Mutating a nanobody against a Chlorobiaceae carrier domain-containing protein

The target is a carrier domain-containing protein from Chlorobiaceae: MASLSKDEIREQLLRYLDETFPLFDPEAPDDTPMTEHGVDSLGTTNIVVHLEQRYLIRIDDSEITRANLGSVGALANFLDAKLNA

The starting nanobody, numbered sequentially along its chain: QVQLVESGGGLVQAGGSLRLSCVVSGSISSSDAVGWYRQAPGKQRELVAAIYAAGGTTYVDSVKGRFTISKDNAKKTVYLQMNSLKPEDTADYFCNLQRLDTEDNGVWGQGTQVTVSS

Computed backbone of the complex, before any changes:
Amino acid sequence: MASLSKDEIREQLLRYLDETFPLFDPEAPDDTPMTEHGVDSLGTTNIVVHLEQRYLIRIDDSEITRANLGSVGALANFLDAKLNA
Amino acid sequence: QVQLVESGGGLVQAGGSLRLSCVVSGSISSSDAVGWYRQAPGKQRELVAAIYAAGGTTYVDSVKGRFTISKDNAKKTVYLQMNSLKPEDTADYFCNLQRLDTEDNGVWGQGTQVTVSS
Repeated sequence: MASLSKDEIREQLLRYLDETFPLFDPEAPDDTPMTEHGVDSLGTTNIVVHLEQRYLIRIDDSEITRANLGSVGALANFLDAKLNA
Repeated sequence: QVQLVESGGGLVQAGGSLRLSCVVSGSISSSDAVGWYRQAPGKQRELVAAIYAAGGTTYVDSVKGRFTISKDNAKKTVYLQMNSLKPEDTADYFCNLQRLDTEDNGVWGQGTQVTVSS
């Protein structure tokens, strides 16, 4: 069993995004595109570095996709899969 | 307060083995994750292997099949068994602890040097 539930992962992601991105709306639906939160390509790089360092994972360039990283829901699913693999 | 102390580094011939130890002192949580990083001169620090509280592991491709990360919870120690060492494994090796259930910053050890000679 993983040490973190998906709900806990989601809560951590929301705090990080809210603290890091001034336009982030933590009340928006989880499928809201990150671009609507003001996250550009530099912001995506920031997210990747954060996840790798915070959670001790490796994210390959091929995994940097909208399906994996393009919304809060996508990020939560992606991180849950990485931590529970 | 948590502190990490690495040991087990040294000089070894190519093809040889070393076992690194990372002893965790202080409070430890069941949600903690521990990783080994390495940094060669002039290069960025890179993740080598990580072990999670639930026992899951991850490895960088260049060490798969040669390195094994493990833990002994009773001794609060995380090990990196390094087999079939190559000169390109020469680096300072650091352990890092992340508290996955909090926002606290991760903790780094001081490092242990591994030198692999041909």

Every structure and binding outcome here comes from prediction, and nothing has been measured.

Trial 1. The starting nanobody has no reliable placement on the target, so its contacts are unknown. What does p.Ala54Ser + p.Gly56Ala + p.Thr58Asn in CDR2 do?

Result: The variant ranks higher and becomes the reference, the design on which further mutations are made and judged. Ser54 grazes target Ala2, Asn58 brushes target Leu56, Ile57 and Arg58, and Ala56 has no consistent partner. These faint contacts do not explain the gain.

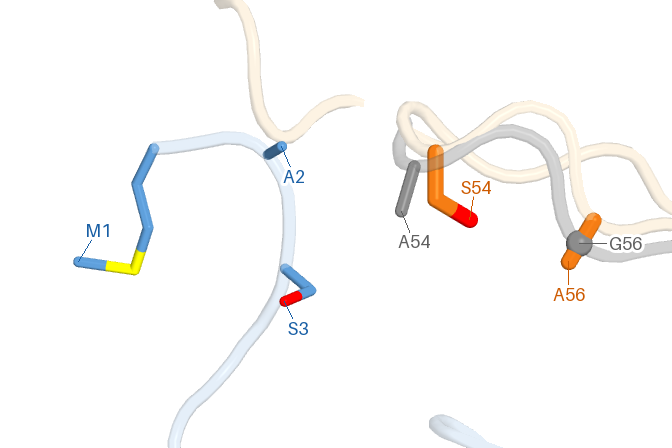
Mutations p.Ala54Ser + p.Gly56Ala near target Met1, Ala2 and Ser3, with old side chains gray, new ones orange and target residues blue. In every panel, a dashed line is a polar contact in that particular model; the text follows the consensus of the predictions, so the two can differ.

Trial 2. Binder Ala53 lightly touches target Ala2. What happens when p.Ala53Gly removes its methyl group?

Result: Binding is more likely, by the model, and the mutation is kept. Gly53 skims target Met1 and Ser3. Binder Ser54 gains a hydrogen bond to the target's Leu83 backbone and binder Ala56 settles against target Asn84, although binder Gln98 loses its hydrogen bond to target Arg54. Glycine's size or flexibility probably helps its neighbors seat.

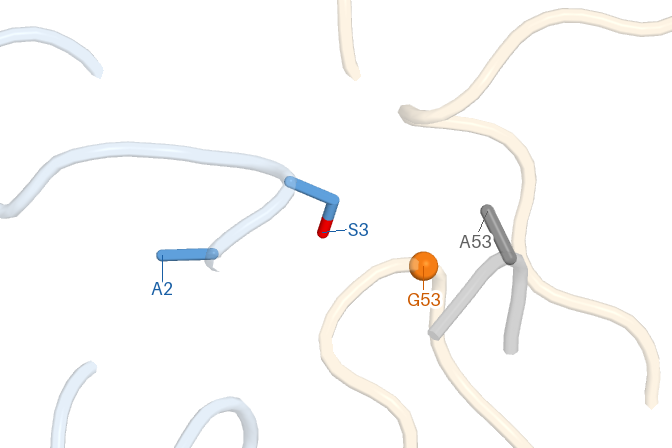
Mutation p.Ala53Gly beside target Ala2 and Ser3.

Trial 3. Binder Ala33 rests on target Leu56, and binder Gly53 skims target Met1 and Ser3. Binder Tyr52 hydrogen-bonds to the target backbone at Tyr55 and Leu56 and lies against target Leu56 and Leu83. How does p.Ala33Gly + p.Tyr52Glu + p.Gly53Thr fare?

Result: It ranks far lower, has no dependable pose and is dropped. Replacing an aromatic ring with a charge beside two leucines is a plausible cause, though not isolated here.

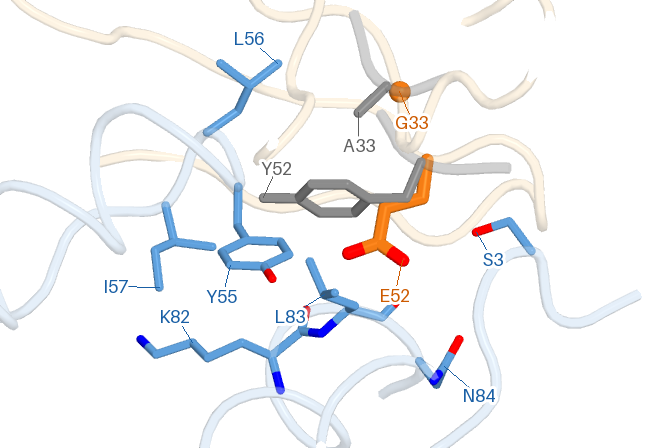
Mutations p.Tyr52Glu + p.Ala33Gly overlaid on the reference pose, near target Tyr55, Leu56 and Leu83.

Trial 4. Val34 in CDR1 makes marginal contact with target Leu56. What follows from p.Val34Met?

Result: The ranking is essentially unchanged, so valine stays. Met34 is just as peripheral. Binder Asn96 gains packing against target Leu56, while the bond from binder Tyr52 to target Tyr55 and the contact of binder Ala56 with target Asn84 disappear. The longer side chain seems to offer the interface little.

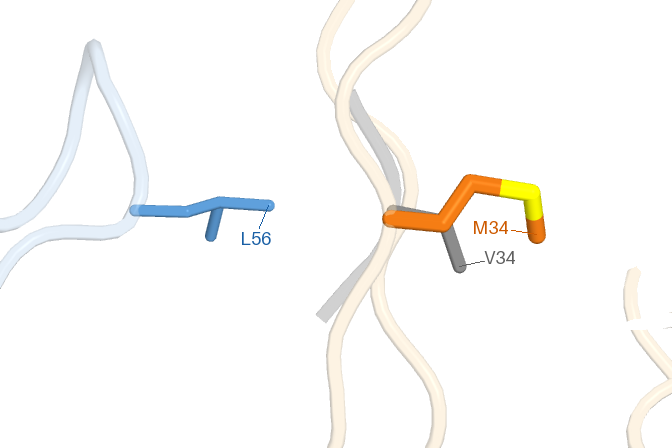
Mutation p.Val34Met beside target Leu56.

Trial 5. Binder Ala50 sits against target Leu56, with binder Gly53 close to target Met1 and Ser3. What is the effect of p.Ala50Met + p.Gly53Ser?

Result: By the model, the variant is far less likely to bind, and it is set aside. No reliable complex emerges. Methionine may crowd the leucine, or serine may undo the fit that glycine allows.

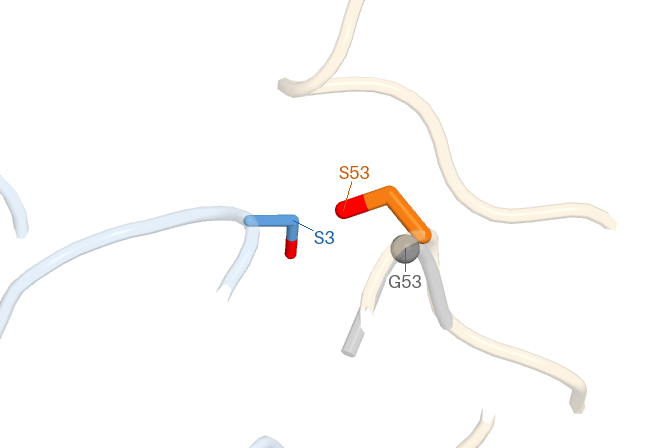
Mutation p.Gly53Ser overlaid on the reference pose, near target Ser3.

Trial 6. Binder Ala33 and Tyr52 both meet target Leu56, the tyrosine also reaching target Tyr55 and Leu83. The backbone of binder Arg99 hydrogen-bonds to target Arg54. Where does p.Ala33Arg + p.Tyr52His + p.Arg99Asn rank?

Result: Far lower, so the reference stands. The nanobody cannot be placed with confidence. A bulky charge and a smaller, more polar ring may both suit the leucine patch poorly.

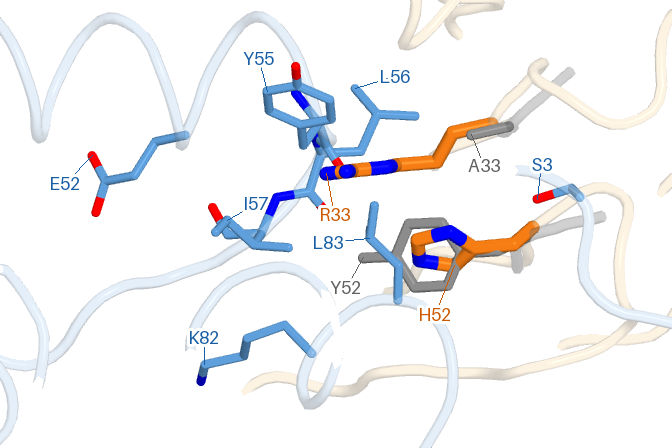
Mutations p.Tyr52His + p.Ala33Arg overlaid on the reference pose, near target Glu52, Tyr55, Leu56 and Leu83.

Trial 7. Ser31 in CDR1 has no stable partner, and Asn96 in CDR3 only brushes target Leu56. What comes of p.Ser31Thr + p.Asn96Tyr?

Result: The pair is expected to enhance affinity and joins the reference. Thr31 nestles against target Leu4 and Tyr96 against target Leu56, while binder Gln98 and Leu100 stop leaning on target Arg54. Better coverage of nonpolar surface is a likely reason, with each mutation's share unknown.

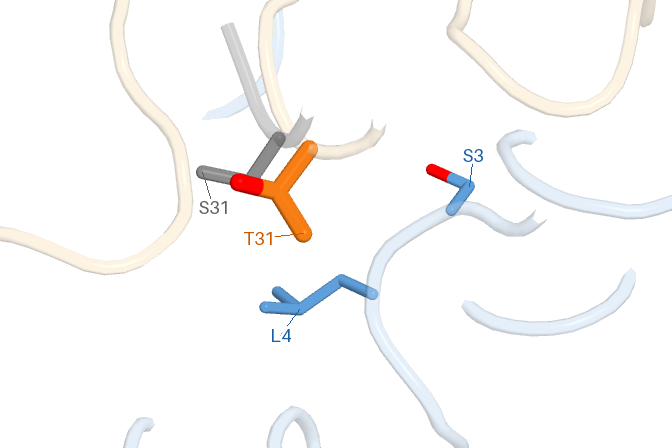
Mutation p.Ser31Thr beside target Ser3 and Leu4.

Trial 8. Binder Ala56 rests on target Asn84, and binder Asp101 grazes target Leu4, Gln12 and Arg54. How does p.Ala56Gly + p.Asp101Ser compare?

Result: It ranks lower and is not kept. Ser101 retains the same faint contacts, but Gly56 merely brushes target Ala85. Binder Gln98 regains its hydrogen bond to target Arg54, and binder Tyr52 loses its bond to target Tyr55. The missing alanine methyl may account for the decline.

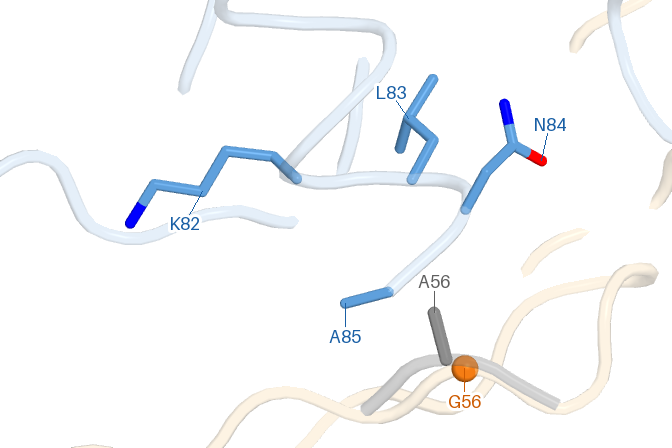
Mutation p.Ala56Gly beside target Lys82, Leu83, Asn84 and Ala85.

Trial 9. Binder Tyr52 hydrogen-bonds to the target backbone at Tyr55 and Leu56 and leans on target Leu83. What does p.Tyr52Asp do alone?

Result: Predicted affinity falls sharply, and tyrosine stays. No trustworthy pose remains, this time through a change at position 52 only. A short, charged aspartate probably can neither cover the leucine nor reproduce the hydrogen bonds.

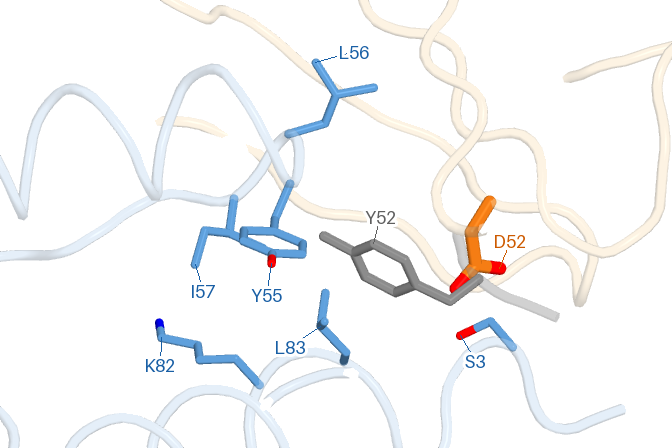
Mutation p.Tyr52Asp overlaid on the reference pose, near target Tyr55, Leu56 and Leu83.

Trial 10. Binder Ala56 lies against target Asn84. What happens when p.Ala56Ser adds a hydroxyl?

Result: The variant ranks about level, and alanine is retained. Ser56 preserves the packing and hydrogen-bonds to the backbone of target Ala85, while binder Gln98 bonds to target Arg54. The new bonds may only repay the cost of displacing water.

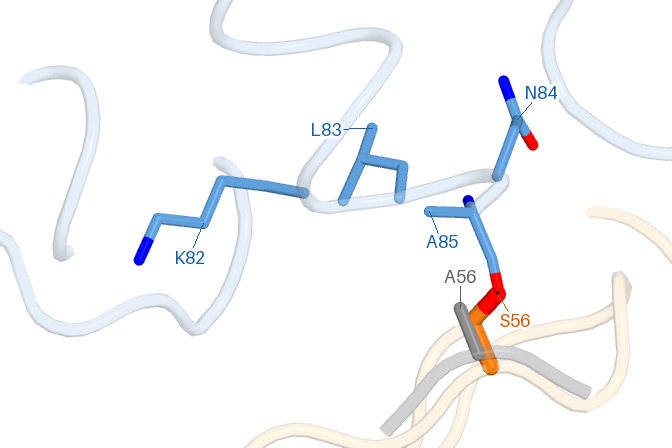
Mutation p.Ala56Ser beside target Asn84 and Ala85.

Trial 11. In CDR3, Gln98 presses on target Leu56, Arg99 grazes target Arg54, and Asp101 brushes target Leu4, Gln12 and Arg54. How does p.Gln98Lys + p.Arg99Asn + p.Asp101Ala fare?

Result: It is more likely to bind, by the model, and becomes the reference. Lys98 lies along target Arg54 and Leu56 despite the arginine's like charge. Asn99 has no lasting contact, and Ala101 skims target Leu4 and Gln12. Binder Leu100 gains packing with target Leu83, while binder Tyr52 loses its bond to target Tyr55. Added packing may outweigh the repulsion, but no single mutation can be credited.

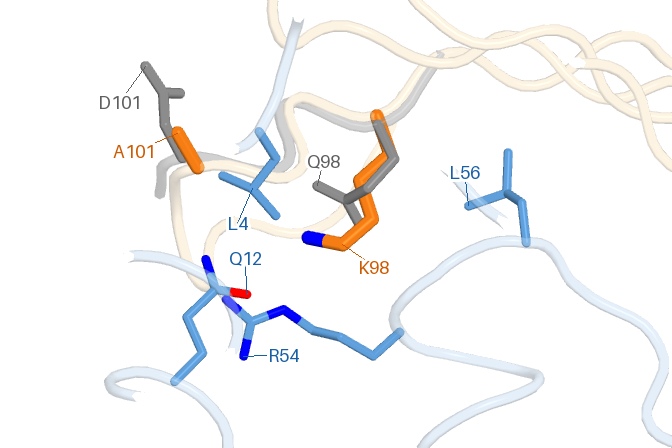
Mutations p.Gln98Lys + p.Asp101Ala among target Leu4, Gln12, Arg54 and Leu56.

Trial 12. Binder Ser30 and Gly53 lightly touch target Ser3, as binder Gly35 does target Leu56. What follows from p.Ser30Ala + p.Gly35Ala + p.Gly53Glu?

Result: The set is expected to reduce affinity and is dropped. Ala35 fits against target Leu56, while Ala30 and Glu53 graze target Ala2 and Ser3, respectively. The backbone of binder Ala101 gains a hydrogen bond to target Gln12, but binder Thr31 loses its packing against target Ser3. These mixed changes leave the cause unclear.

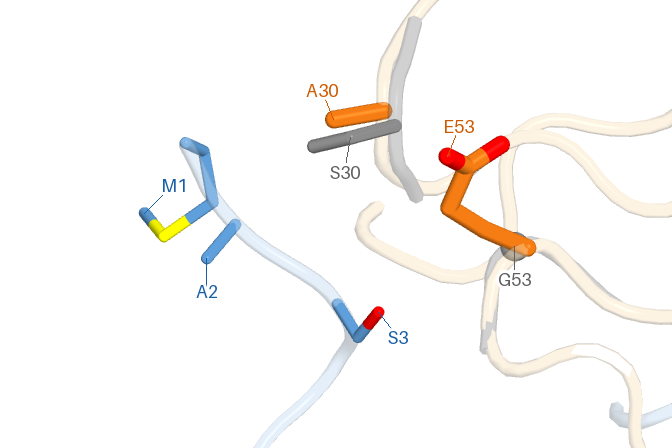
Mutations p.Ser30Ala + p.Gly53Glu near target Met1, Ala2 and Ser3.

Trial 13. Target Leu56 meets binder Gly35 faintly, binder Tyr96 through packing and binder Tyr52 through a hydrogen bond; the last also covers target Leu83. What does p.Gly35Asn + p.Tyr52Phe + p.Tyr96Arg do?

Result: The model finds binding far less likely, and the reference holds. No convincing pose is found. Polar and charged groups around the target's Leu56 may be responsible, along with the lost hydroxyl at binder position 52.

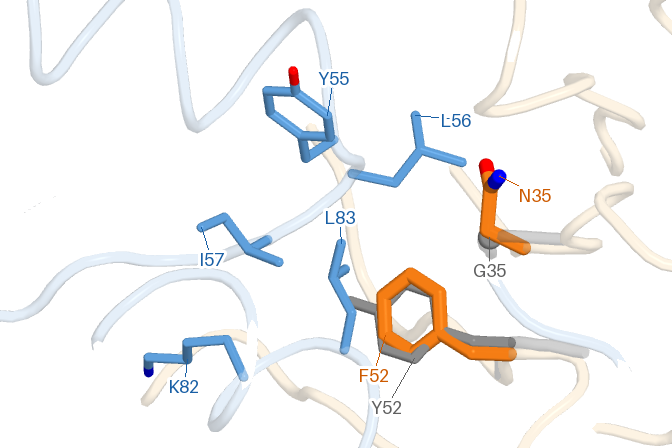
Mutations p.Tyr52Phe + p.Gly35Asn near target Tyr55, Leu56 and Leu83.

Trial 14. Binder Val34 brushes target Leu56, binder Tyr96 covers it, and binder Ala56 rests on target Asn84. Where does p.Val34Met + p.Ala56Arg + p.Tyr96Asn rank?

Result: Far lower, and it is discarded. Yet Arg56 hydrogen-bonds to the target backbone at Ala81, Lys82 and Ala85 and lies along target residues 83 to 85. Binder Lys98 also bonds to the target backbone at Gln53 and Arg54. Met34 and Asn96 scarcely reach target Leu56, suggesting that extra polar contacts may not replace the tyrosine's packing.

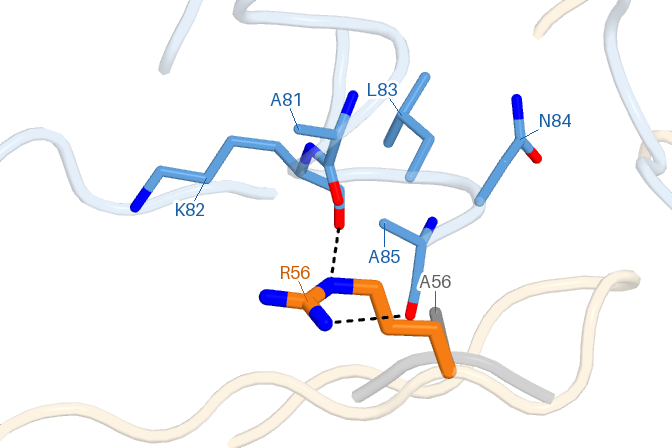
Mutation p.Ala56Arg beside the target stretch from Ala81 to Ala85.

Trial 15. Binder Gly35 skims target Leu56, and binder Ser54 hydrogen-bonds to the target's Leu83 backbone. Binder Glu103 forms a salt bridge with target Arg15, near the like-charged target Glu19. What comes of p.Gly35Arg + p.Ser54Arg + p.Glu103Tyr?

Result: A large loss of affinity is expected, and nothing is carried forward. The model settles on no reliable complex. Arginines may not fit where small residues sat, and tyrosine cannot form the salt bridge.

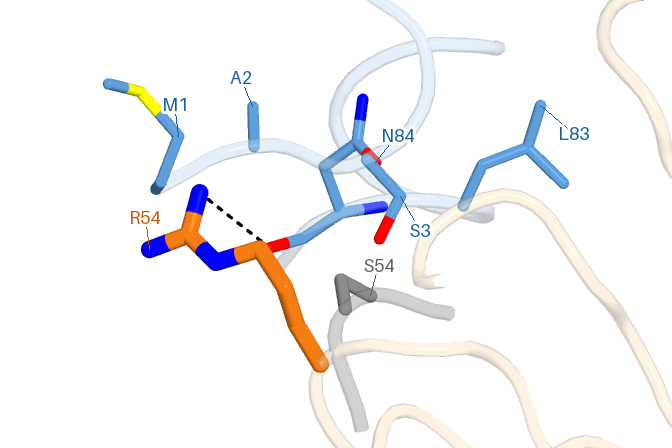
Mutation p.Ser54Arg near target Ser3, Leu83 and Asn84.

Trial 16. Binder Tyr52 and Ser54 hydrogen-bond to the target backbone at Leu56 and Leu83, respectively, and the backbone of binder Thr102 bonds to target Arg54. How does p.Tyr52Phe + p.Ser54Thr + p.Thr102Tyr compare?

Result: It ranks lower, leaving the reference in place. Thr54 and Tyr102 preserve their bonds, and Thr54 takes over contact with target Asn84 from binder Ala56. Phe52 covers target Leu56 and Leu83 without a hydrogen bond, and binder Asn58 switches its bond from target Lys82 to target Arg58. The missing hydroxyl may let CDR2 shift.

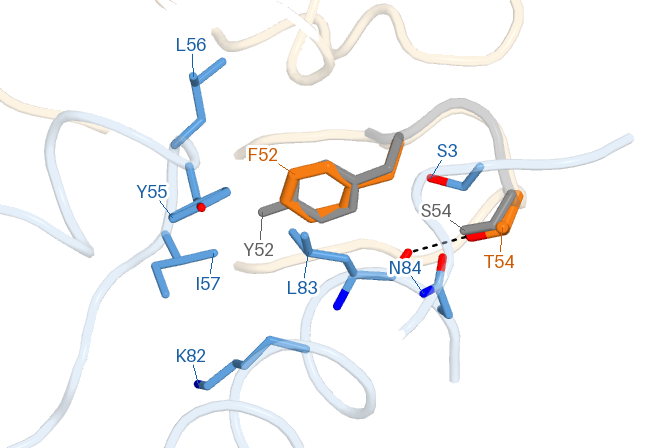
Mutations p.Tyr52Phe + p.Ser54Thr near target Leu56, Leu83 and Asn84.

Trial 17. Binder Ser54 bonds to target Leu83, and binder Glu103 pairs with target Arg15. Binder Leu100 sits against target Tyr55 and Leu83, its backbone bonded to target Gln12. What is the effect of p.Ser54Leu + p.Leu100Ile + p.Glu103Met?

Result: Binding becomes far less likely, by the model, and the set is dropped. Leu54 meets target Ser3, Met103 meets target Tyr16, and Ile100 contacts target Leu4 and Tyr55, its backbone now bonded to target Arg54. Other CDR1 and CDR2 contacts rearrange too. The new packing apparently cannot make up for the lost polar anchors.

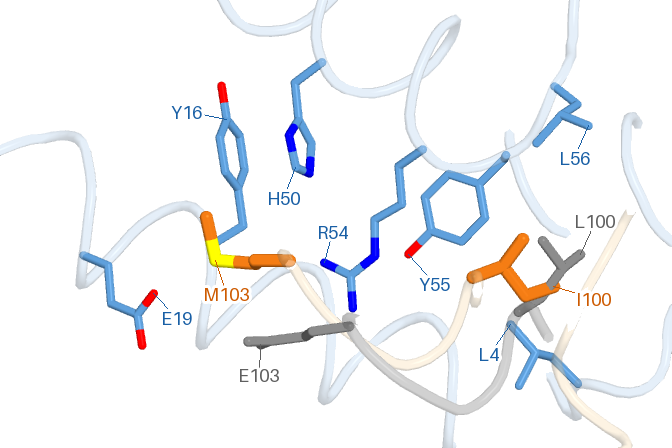
Mutations p.Leu100Ile + p.Glu103Met among target Leu4, Tyr16, Arg54 and Tyr55.

Trial 18. Binder Gly35 grazes target Leu56, binder Tyr96 lies against it, and binder Ser54 bonds to target Leu83. How does p.Gly35Val + p.Ser54Tyr + p.Tyr96Glu fare?

Result: It ranks far below the reference and is set aside, with no dependable placement. Crowding at two small positions, or a carboxylate facing leucine, could explain this.

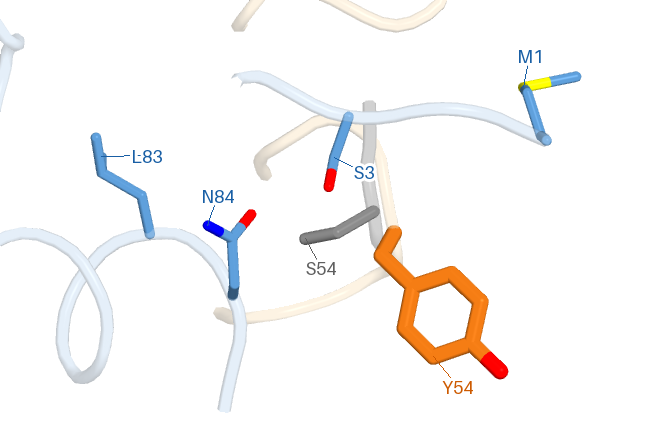
Mutation p.Ser54Tyr near target Met1, Ser3, Leu83 and Asn84.

Trial 19. Binder Gly35 borders target Leu56, binder Ser54 bonds to target Leu83, and binder Leu100 engages target Gln12, Tyr55 and Leu83. What does p.Gly35Asp + p.Ser54Thr + p.Leu100Ile do?

Result: It is expected to reduce affinity greatly and is not kept. The binding mode becomes uncertain. Thr54 and Ile100 each allow a pose in other variants, so suspicion falls on Asp35 beside the leucine, although it is not tested alone.

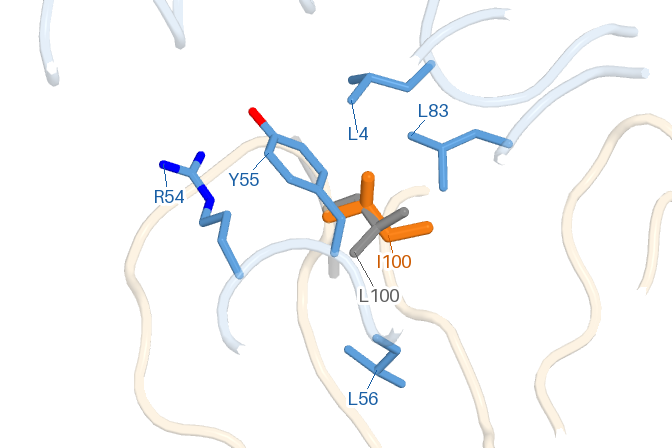
Mutation p.Leu100Ile overlaid on the reference pose, near target Leu4, Tyr55 and Leu83.

The best design overall comes from trial 11 and ranks far higher than the start, with a confidently predicted interface. It carries p.Ser31Thr + p.Ala53Gly + p.Ala54Ser + p.Gly56Ala + p.Thr58Asn + p.Asn96Tyr + p.Gln98Lys + p.Arg99Asn + p.Asp101Ala.

Its sequence: QVQLVESGGGLVQAGGSLRLSCVVSGSISSTDAVGWYRQAPGKQRELVAAIYGSGATNYVDSVKGRFTISKDNAKKTVYLQMNSLKPEDTADYFCYLKNLATEDNGVWGQGTQVTVSS

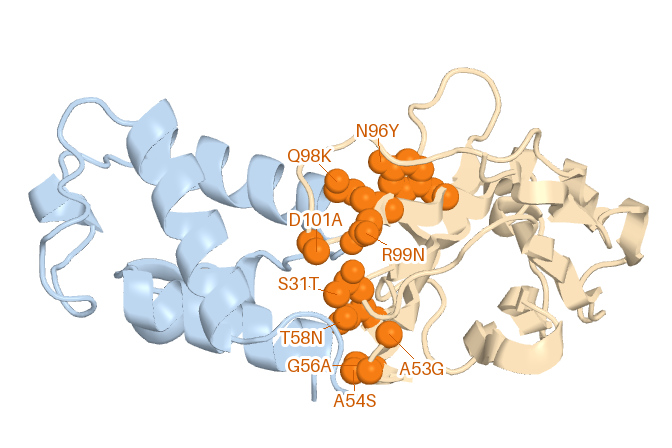
The whole final complex, with the target pale blue, the binder pale orange and side chains that differ from the start as orange spheres.

The predictions favor a binder that covers the target's Tyr55, Leu56 and Leu83 with aromatic and aliphatic groups, supplied here by binder Tyr52, Tyr96, Leu100 and the stem of Lys98. Tyr52 has the most direct support among these, combining a ring for packing with a hydrogen bond to the target backbone. Binder Thr31 adds contact with target Ser3, and framework Leu47 and Val60 rest against target Arg58.

In CDR2, the predictions favor small residues: glycine at 53, serine at 54 bonding to the target's Leu83 backbone, and alanine or serine at 56 against target Asn84. The favored polar contacts also include binder Asn58 with the target's Lys82 backbone, the CDR3 backbone with target Gln12 and Arg54, and binder Glu103 with target Arg15.

They disfavor an acidic residue at binder position 52. On the weaker evidence of combined mutations, they also disfavor replacing binder Gly35 or Tyr96, enlarging position 54 and giving up the salt bridge at 103. Extra hydrogen bonds near the target's C-terminus do not by themselves promise higher predicted affinity.